A binder to this site had to cover exposed aromatic and aliphatic side chains while accommodating the charged residues and backbone groups among them. The target was a PRC-barrel domain-containing protein from Aerosakkonema funiforme, possibly a single domain of it, and the binder was a helical minibinder of 63 residues.

Target sequence: MAFLRIDEFYPNYRKKLFGGDDIKGLAVYASGTDREIGIVLDALVDWDGRFQYLVIDTSSWGFAKKVLLPINSCLVDYEERRVYADGINKQKIQYLPDYYSTEQVDEDYEEQVRLIYEMQDANYLLAEQKQTISYHH

Starting binder: MSKKSLRKLRRFYRIIYRFMRQGYSVVFLIEVEKAIEAFEKGKIDDKETEKRFKELLKKYKLR

The two are predicted to dock like this:
């Protein structure tokens, strides 16, 4: 198992981090917009305790799914209590794999997440790939 | 706390989130927060707080 929930790695982390506040419950916005995508449900760390992903509940947009947001693709605004996510939109959320537990998150799962976040166009279609080869995966 | 000290405290807490985005560990972030809390309690000033950040980065072989 490559990842732990932050509570599994460091029980009661809230007593020691974020000034007693939590990253869980923060609203997530697409960077450069006023569009709320979802809410942070959890944070995933590796076995050394390094942050890797946020788990986002997207039900506020009508998606019945939780998705991973790579930590290096987000910026937390401390004053406004918001997370801004780079390179995400409703179309990418539709393609992202469902998250249920850390046991799912193997190398293939991570590759799918990475490729979707790296997509240049949310209308990424197989026919468009056959016509124009994307060199950024 | 003065307005000036509050602005410095907010700036220090923003640094935690910047480190988190860069993939720094929970253990490292907890030590950074201990320095921020010492500043908040008036035990150290902003210069000593920043010095402790630099020492922590060096200790964990980080930038």
């Amino acid at each position: 198992m490559a990842f732990l929930r932050i509570d599994e790695f460091y029980p009661n982390y809230r007593k020691k981090l974020f000034g007693g506040d939590d990253i869980k419950g923060l609203a997530v916005y697409a960077s450069g917009t006023d569009r709320e995508i979802g809410i942070v449900l959890d944070a995933l760390v590796d076995w050394d305790g390094r942050f890797q992903y946020l788990v986002i509940d997207t039900s506020s947009w009508g998606f019945a799914k939780k998705v991973l947001l790579p930590i290096n693709s987000c910026l937390v605004d401390y004053e406004e209590r918001r997370v801004y996510a780079d390179g995400i939109n409703k179309q990418k959320i539709q393609y992202l794999p469902d998250y249920y537990s850390t046991e799912q998150v193997d190398e293939d799962y991570e590759e799918q997440v990475r490729l979707i976040y790296e997509m240049q166009d949310a209308n990424y279609l197989l026919a468009e790939q056959k016509q124009t080869i994307s060199y950024h995966h | 706390m003065s307005k000036k000290s509050l602005r410095k405290l907010r700036r220090f807490y923003r640094i935690i989130y910047r480190f988190m985005r860069q993939g720094y560990s929970v253990v490292f972030l907890i030590e950074v927060e201990k320095a921020i809390e010492a500043f908040e309690k008036g035990k150290i000033d902003d210069k000593e707080t920043e010095k402790r950040f630099k020492e922590l980065l060096k200790k964990y072989k980080l930038r």

All structures and binding effects here were computed, not measured. Each mutant was built on and compared with the baseline, the best design up to that point.

## Y17->F

Binder Y17, in helix 1, lay against target F18, V76 and Y78. With Y17->F, the interaction was predicted to be disfavoured. Phenylalanine kept the same neighbours, so the contacts did not explain the loss, though it suggested a role for the hydroxyl.

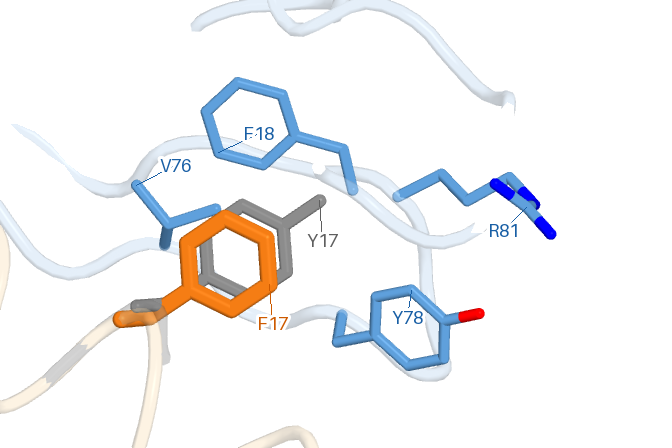
Y17->F beside target F18, V76, Y78 and R81, with the old side chain gray, the new one orange and target residues blue. The close-ups each come from a single predicted structure, whose polar contacts are dashed; the discussion ignores those that don't recur across predictions.

## L6->E

Binder L6, early in helix 1, had no lasting contact with the target. In silico, affinity improved with L6->E, which joined the baseline. The glutamate also stayed clear of the target, but binder R10 gained contact with target Y78. An acid may have steadied this lysine- and arginine-rich stretch of helix.

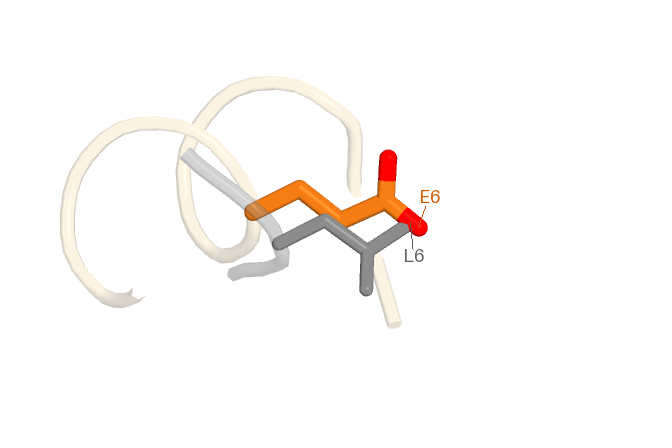
L6->E, with no target residue near enough to draw.

## E33->D

Binder E33, in helix 2, rested against target L17 and F18 and hydrogen-bonded to the backbone of F18 and G19. Following E33->D, the binder was expected to bind far less tightly. Aspartate kept the hydrogen bonds but no longer packed against target F18, and binder R21 lost its salt bridge to target D86. Reaching that loop with a shorter side chain may have shifted the binder.

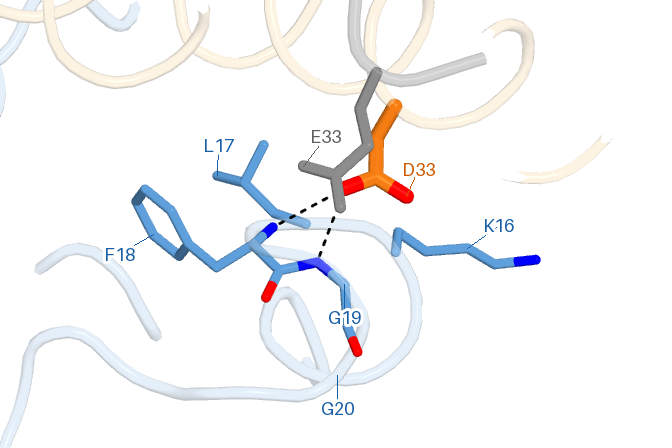
E33->D beside target K16, L17, F18, G19 and G20.

## R10->Y

Binder R10, in helix 1, touched target Y78 and formed a salt bridge with target E79. R10->Y appeared detrimental to predicted binding. Tyrosine contacted both residues but offered the glutamate no positive charge, the likely cost.

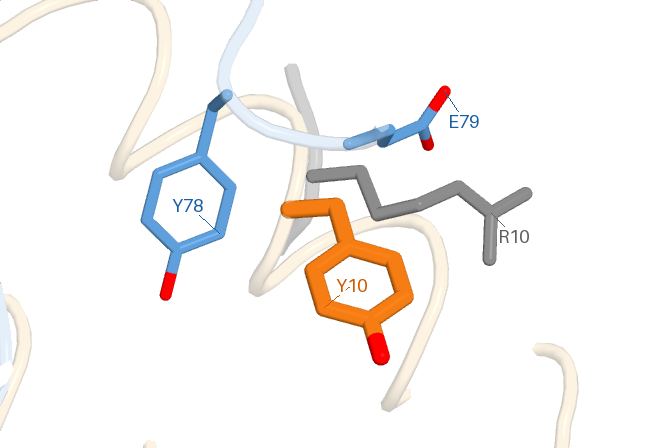
R10->Y beside target Y78 and E79.

## I30->E

Binder I30, in helix 2, sat among target Y10, K16 and L17. The computed verdict on I30->E was much worse. Glutamate hydrogen-bonded to target Y10 but left K16 and L17, and binder S25 and V26 also lost contacts. A carboxylate is costly to strip of water, and probably suited this largely nonpolar patch poorly despite the nearby lysine.

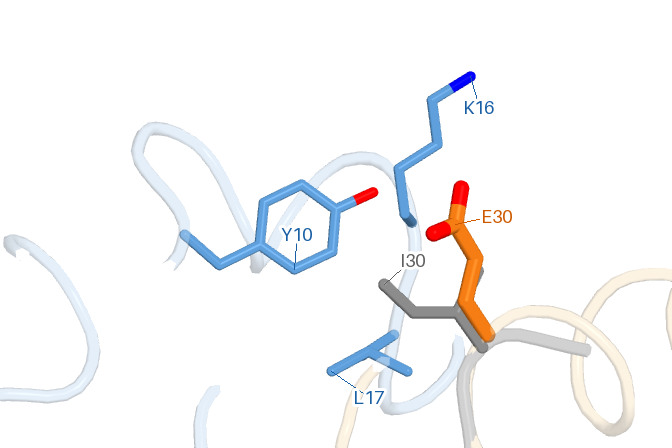
I30->E beside target Y10, K16 and L17.

## R21->G

Binder R21, late in helix 1, touched target N72 and C74, hydrogen-bonded to the N72 backbone and paired with target D86. With R21->G, the modelled interaction was disfavoured. Glycine only grazed target I71 and N72. Losing the arginine's reach and charge was the likely cause, and glycine may also have loosened the helix.

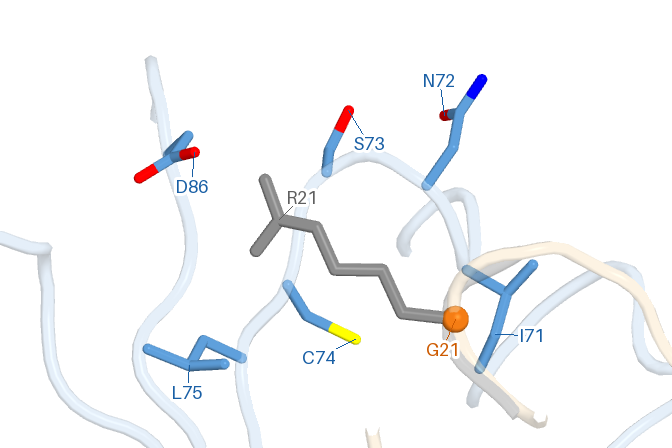
R21->G beside target I71, N72, C74 and D86.

## V27->P

Binder V27, near the start of helix 2, leaned against target F9. In silico, affinity fell sharply with V27->P. Proline still touched target F9, but binder R10 lost target Y78, and binder R21 lost target C74 and D86. These distant changes suggested that proline's constrained backbone altered how the helices sat.

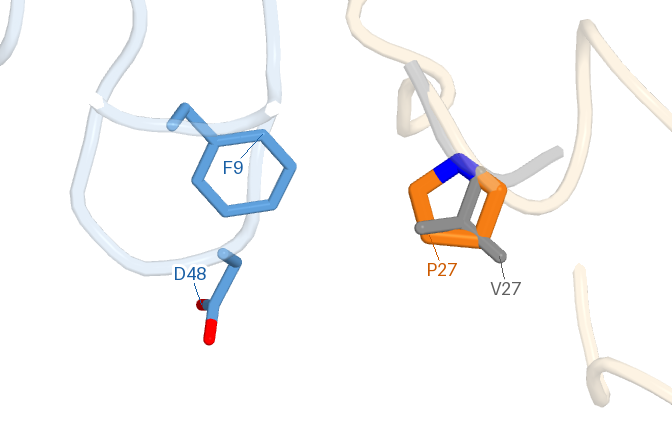
V27->P beside target F9 and D48.

## E33->N

Binder E33 still bridged to the backbone of target F18 and G19 while touching L17 and F18. Following E33->N, much weaker binding was predicted. Asparagine touched target K16 and L17 and hydrogen-bonded to the K16 backbone, abandoning F18 and G19. It lacked both glutamate's length and its charge, and the new bond apparently did not compensate.

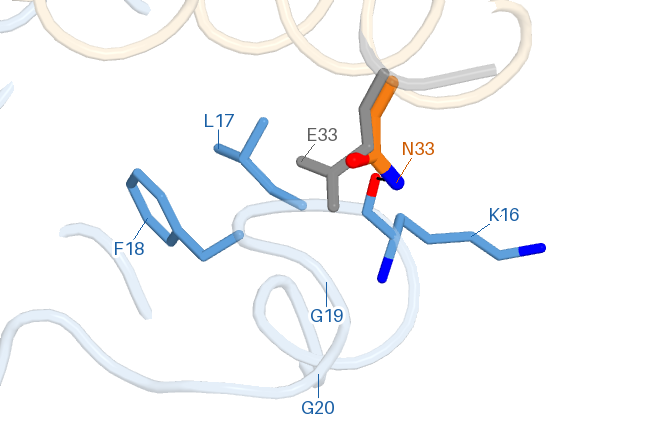
E33->N beside target K16, L17, F18 and G19.

## R14->Q

Binder R14, in helix 1, formed a salt bridge with target E79. R14->Q appeared beneficial to predicted binding and joined L6->E in the baseline. Glutamine gave up the salt bridge, but lay against target Y78 and hydrogen-bonded to the backbone of V76 and Y78. Its amide, both donor and acceptor, probably matched this strand edge well, while binder R10 could still pair with target E79.

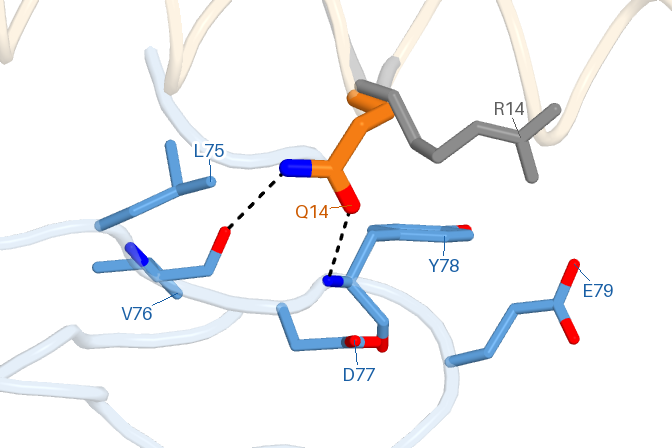
R14->Q beside target V76, D77, Y78 and E79.

## Y13->A

Binder Y13, in helix 1, spanned target G19 and Y78. In a word, Y13->A was computed to be worse. Alanine reached only target Y78, and binder R21 lost its pairing with target D86. The large ring had probably helped seat the helix by filling the space between two target loops.

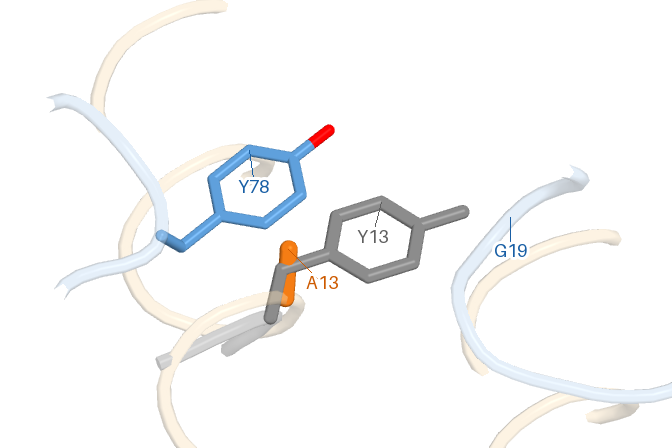
Y13->A beside target G19 and Y78.

## E33->D with Q14 present

Binder E33 had kept its contacts with target L17, F18 and G19 in the new baseline. With E33->D, the predicted interaction was strongly disfavoured. Aspartate again preserved the backbone hydrogen bonds but lost the packing against target F18, this time touching K16 and L17. The repeat suggested that charge alone was insufficient and that glutamate's extra methylene mattered.

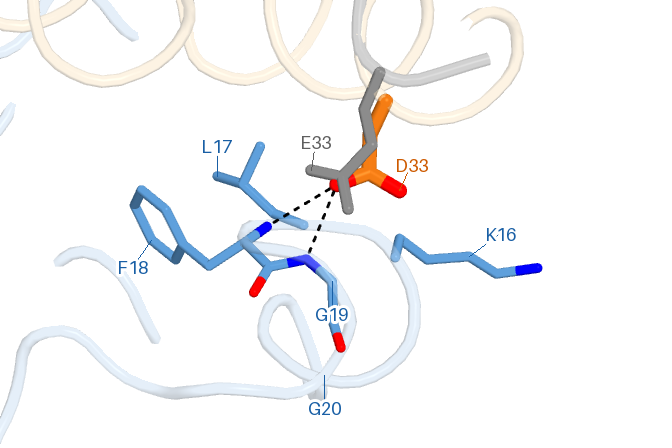
E33->D beside target K16, L17, F18, G19 and G20.

## R10->K

Binder R10 lay against target Y78 and E79, forming a salt bridge with the latter. In silico, the affinity of R10->K was on par with the baseline, and arginine was retained. Lysine reproduced those interactions. Taken with the tyrosine mutant, this pointed to a need for a long, positive side chain of either kind.

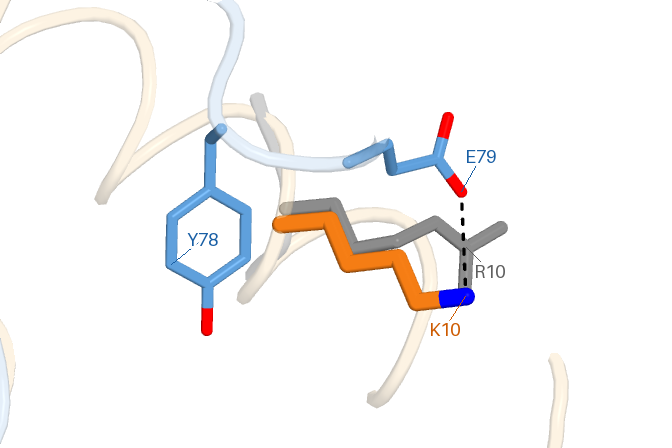
R10->K beside target Y78 and E79.

## V27->P with Q14 present

Binder V27 still touched target F9. Following V27->P, the binder was expected to bind less tightly. Proline again held the local contact while binder R21 lost target C74 and D86, consistent with a backbone effect carried across the interface.

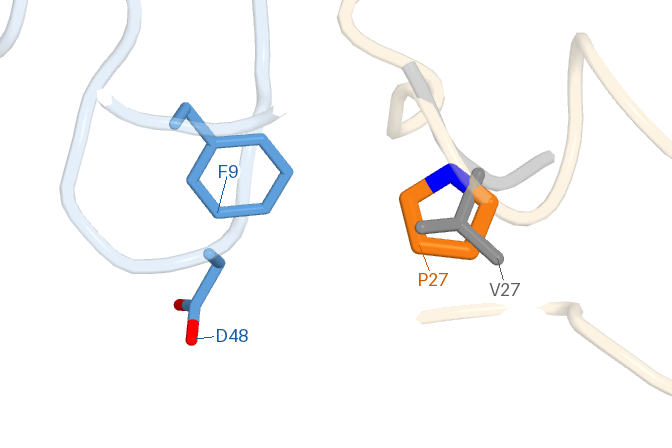
V27->P beside target F9 and D48.

## Y17->E

The ring of binder Y17 sat among target F18, V76 and Y78. Y17->E appeared highly detrimental to modelled binding. Glutamate touched only target V76, and binder R10, Y13 and Q14 all lost interactions. Putting a charge in place of the ring probably disrupted a hydrophobic cluster that supported its helix 1 neighbours.

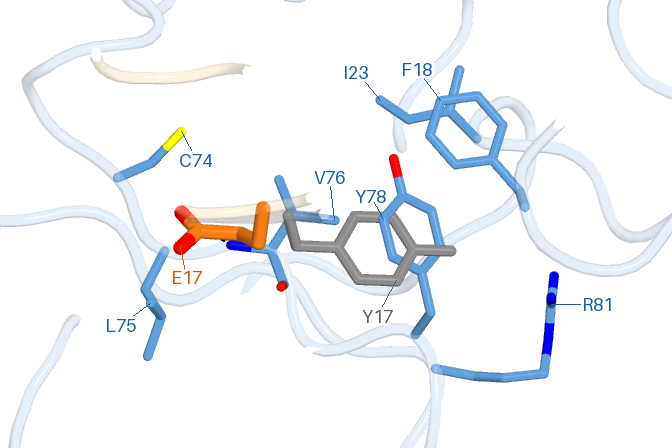
Y17->E beside target F18, V76, Y78 and R81.

## E55->A

Binder E55, in helix 3, made no persistent target contact. The computed verdict on E55->A was neutral, and the mutation was not kept. Alanine likewise stayed off the target, as might be expected for a helix outside the interface.

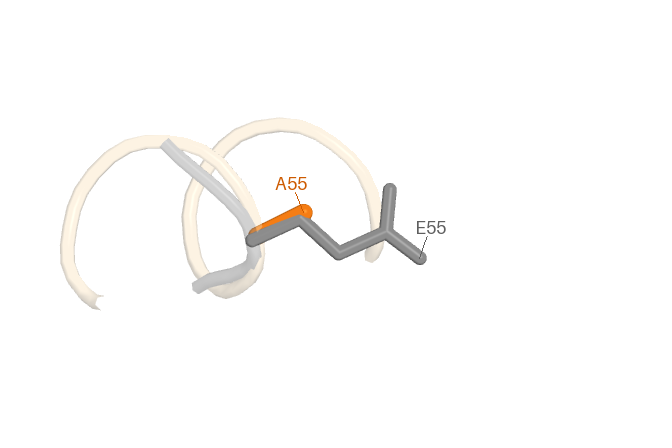
E55->A, with no target residue near enough to draw.

## R21->Q

Binder R21 now ran along target N72, S73, C74 and L75, hydrogen-bonding to the N72 backbone and pairing with target D86. With R21->Q, the interaction was predicted to be disfavoured. Glutamine touched target C74 and bonded to its backbone, but lost the rest. As with glycine, the missing length and charge seemed the best explanation.

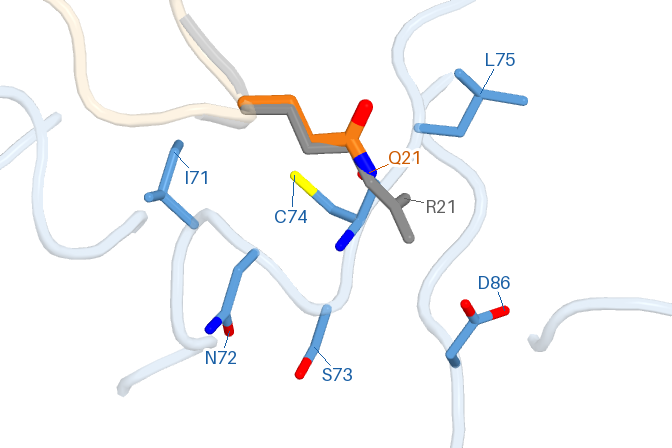
R21->Q beside target N72, S73, C74, L75 and D86.

## I16->S

Binder I16, in helix 1, rested against target F18. In silico, affinity declined steeply with I16->S. Serine made no stable target contact, and binder Q14 stopped packing against target Y78. The small polar side chain probably left the target's phenylalanine less well covered.

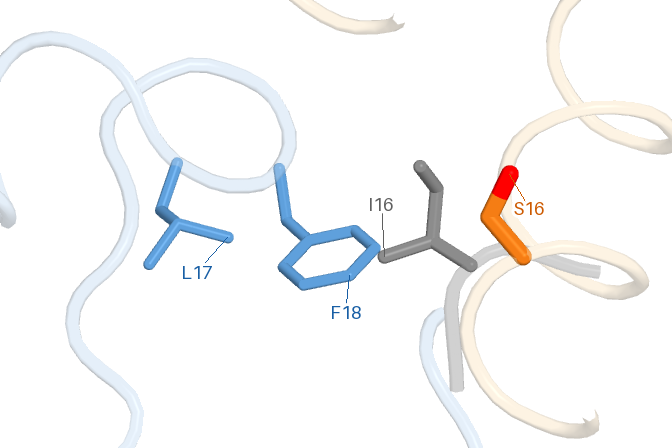
I16->S beside target L17 and F18.

## Q14->V

Binder Q14 touched target Y78 and hydrogen-bonded to the backbone of V76 and Y78. Following Q14->V, far weaker binding was predicted. Valine merely brushed target Y78, and its side chain could form no hydrogen bonds. This supported the idea that the position benefited from an amide able to reach the target backbone.

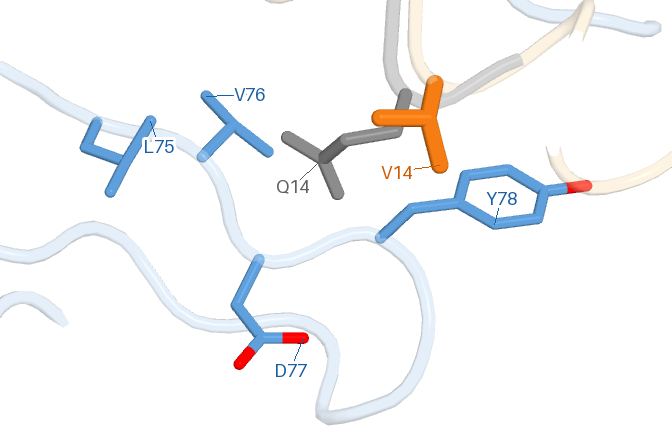
Q14->V beside target V76, D77 and Y78.

## Y17->M

Binder Y17 remained in contact with target F18, V76 and Y78. Y17->M appeared strongly detrimental to predicted binding. Methionine reached the same residues, but binder R10 and Q14 lost packing against target Y78, and binder I16 lost target F18. Since phenylalanine had cost less than methionine or glutamate, albeit on an earlier baseline, a flat, rigid ring seemed to matter beyond hydrophobicity alone.

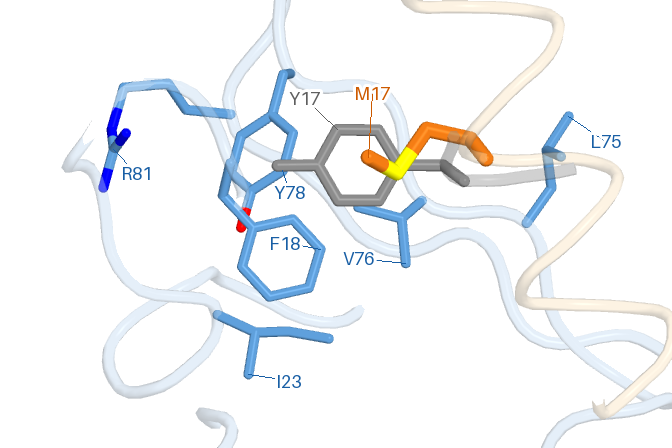
Y17->M beside target F18, V76, Y78 and R81.

## Final design

The best design carried L6->E + R14->Q. Its predicted binding was far better than that of the start, and its interface was modelled with confidence.

Final binder: MSKKSERKLRRFYQIIYRFMRQGYSVVFLIEVEKAIEAFEKGKIDDKETEKRFKELLKKYKLR

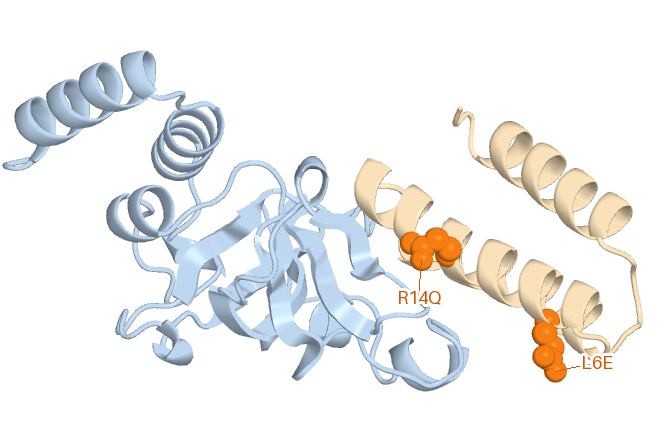
The final complex, with the target pale blue, the binder pale orange and the side chains changed by L6->E + R14->Q as orange spheres.

## What the predictions favored

The predictions favored a nonpolar centre. In binder helix 1, that meant Y17 against target F18, V76 and Y78, with I16 also covering F18 and the Y13 ring spanning G19 and Y78. In helix 2, binder I30 sat against target Y10, K16 and L17. Binder M20, V26 and L29 gathered around target F51 but were never mutated, so their preferences remained untested.

Around that centre, the favored polar side chains were long enough to reach specific partners: binder Q14 for the backbone of target V76 and Y78, binder E33 for the backbone of target F18 and G19, binder R21 for target N72 and D86, and arginine or lysine at binder position 10 for target E79. Away from the target, glutamate was preferred to leucine at binder position 6.

The changes to avoid in the binder, by these predictions, were acids at 17 or 30, loss of the tyrosine at 17, small residues at 13 or 16, valine at 14, shorter side chains at 33, loss of positive charge at 10 or 21, and proline at 27.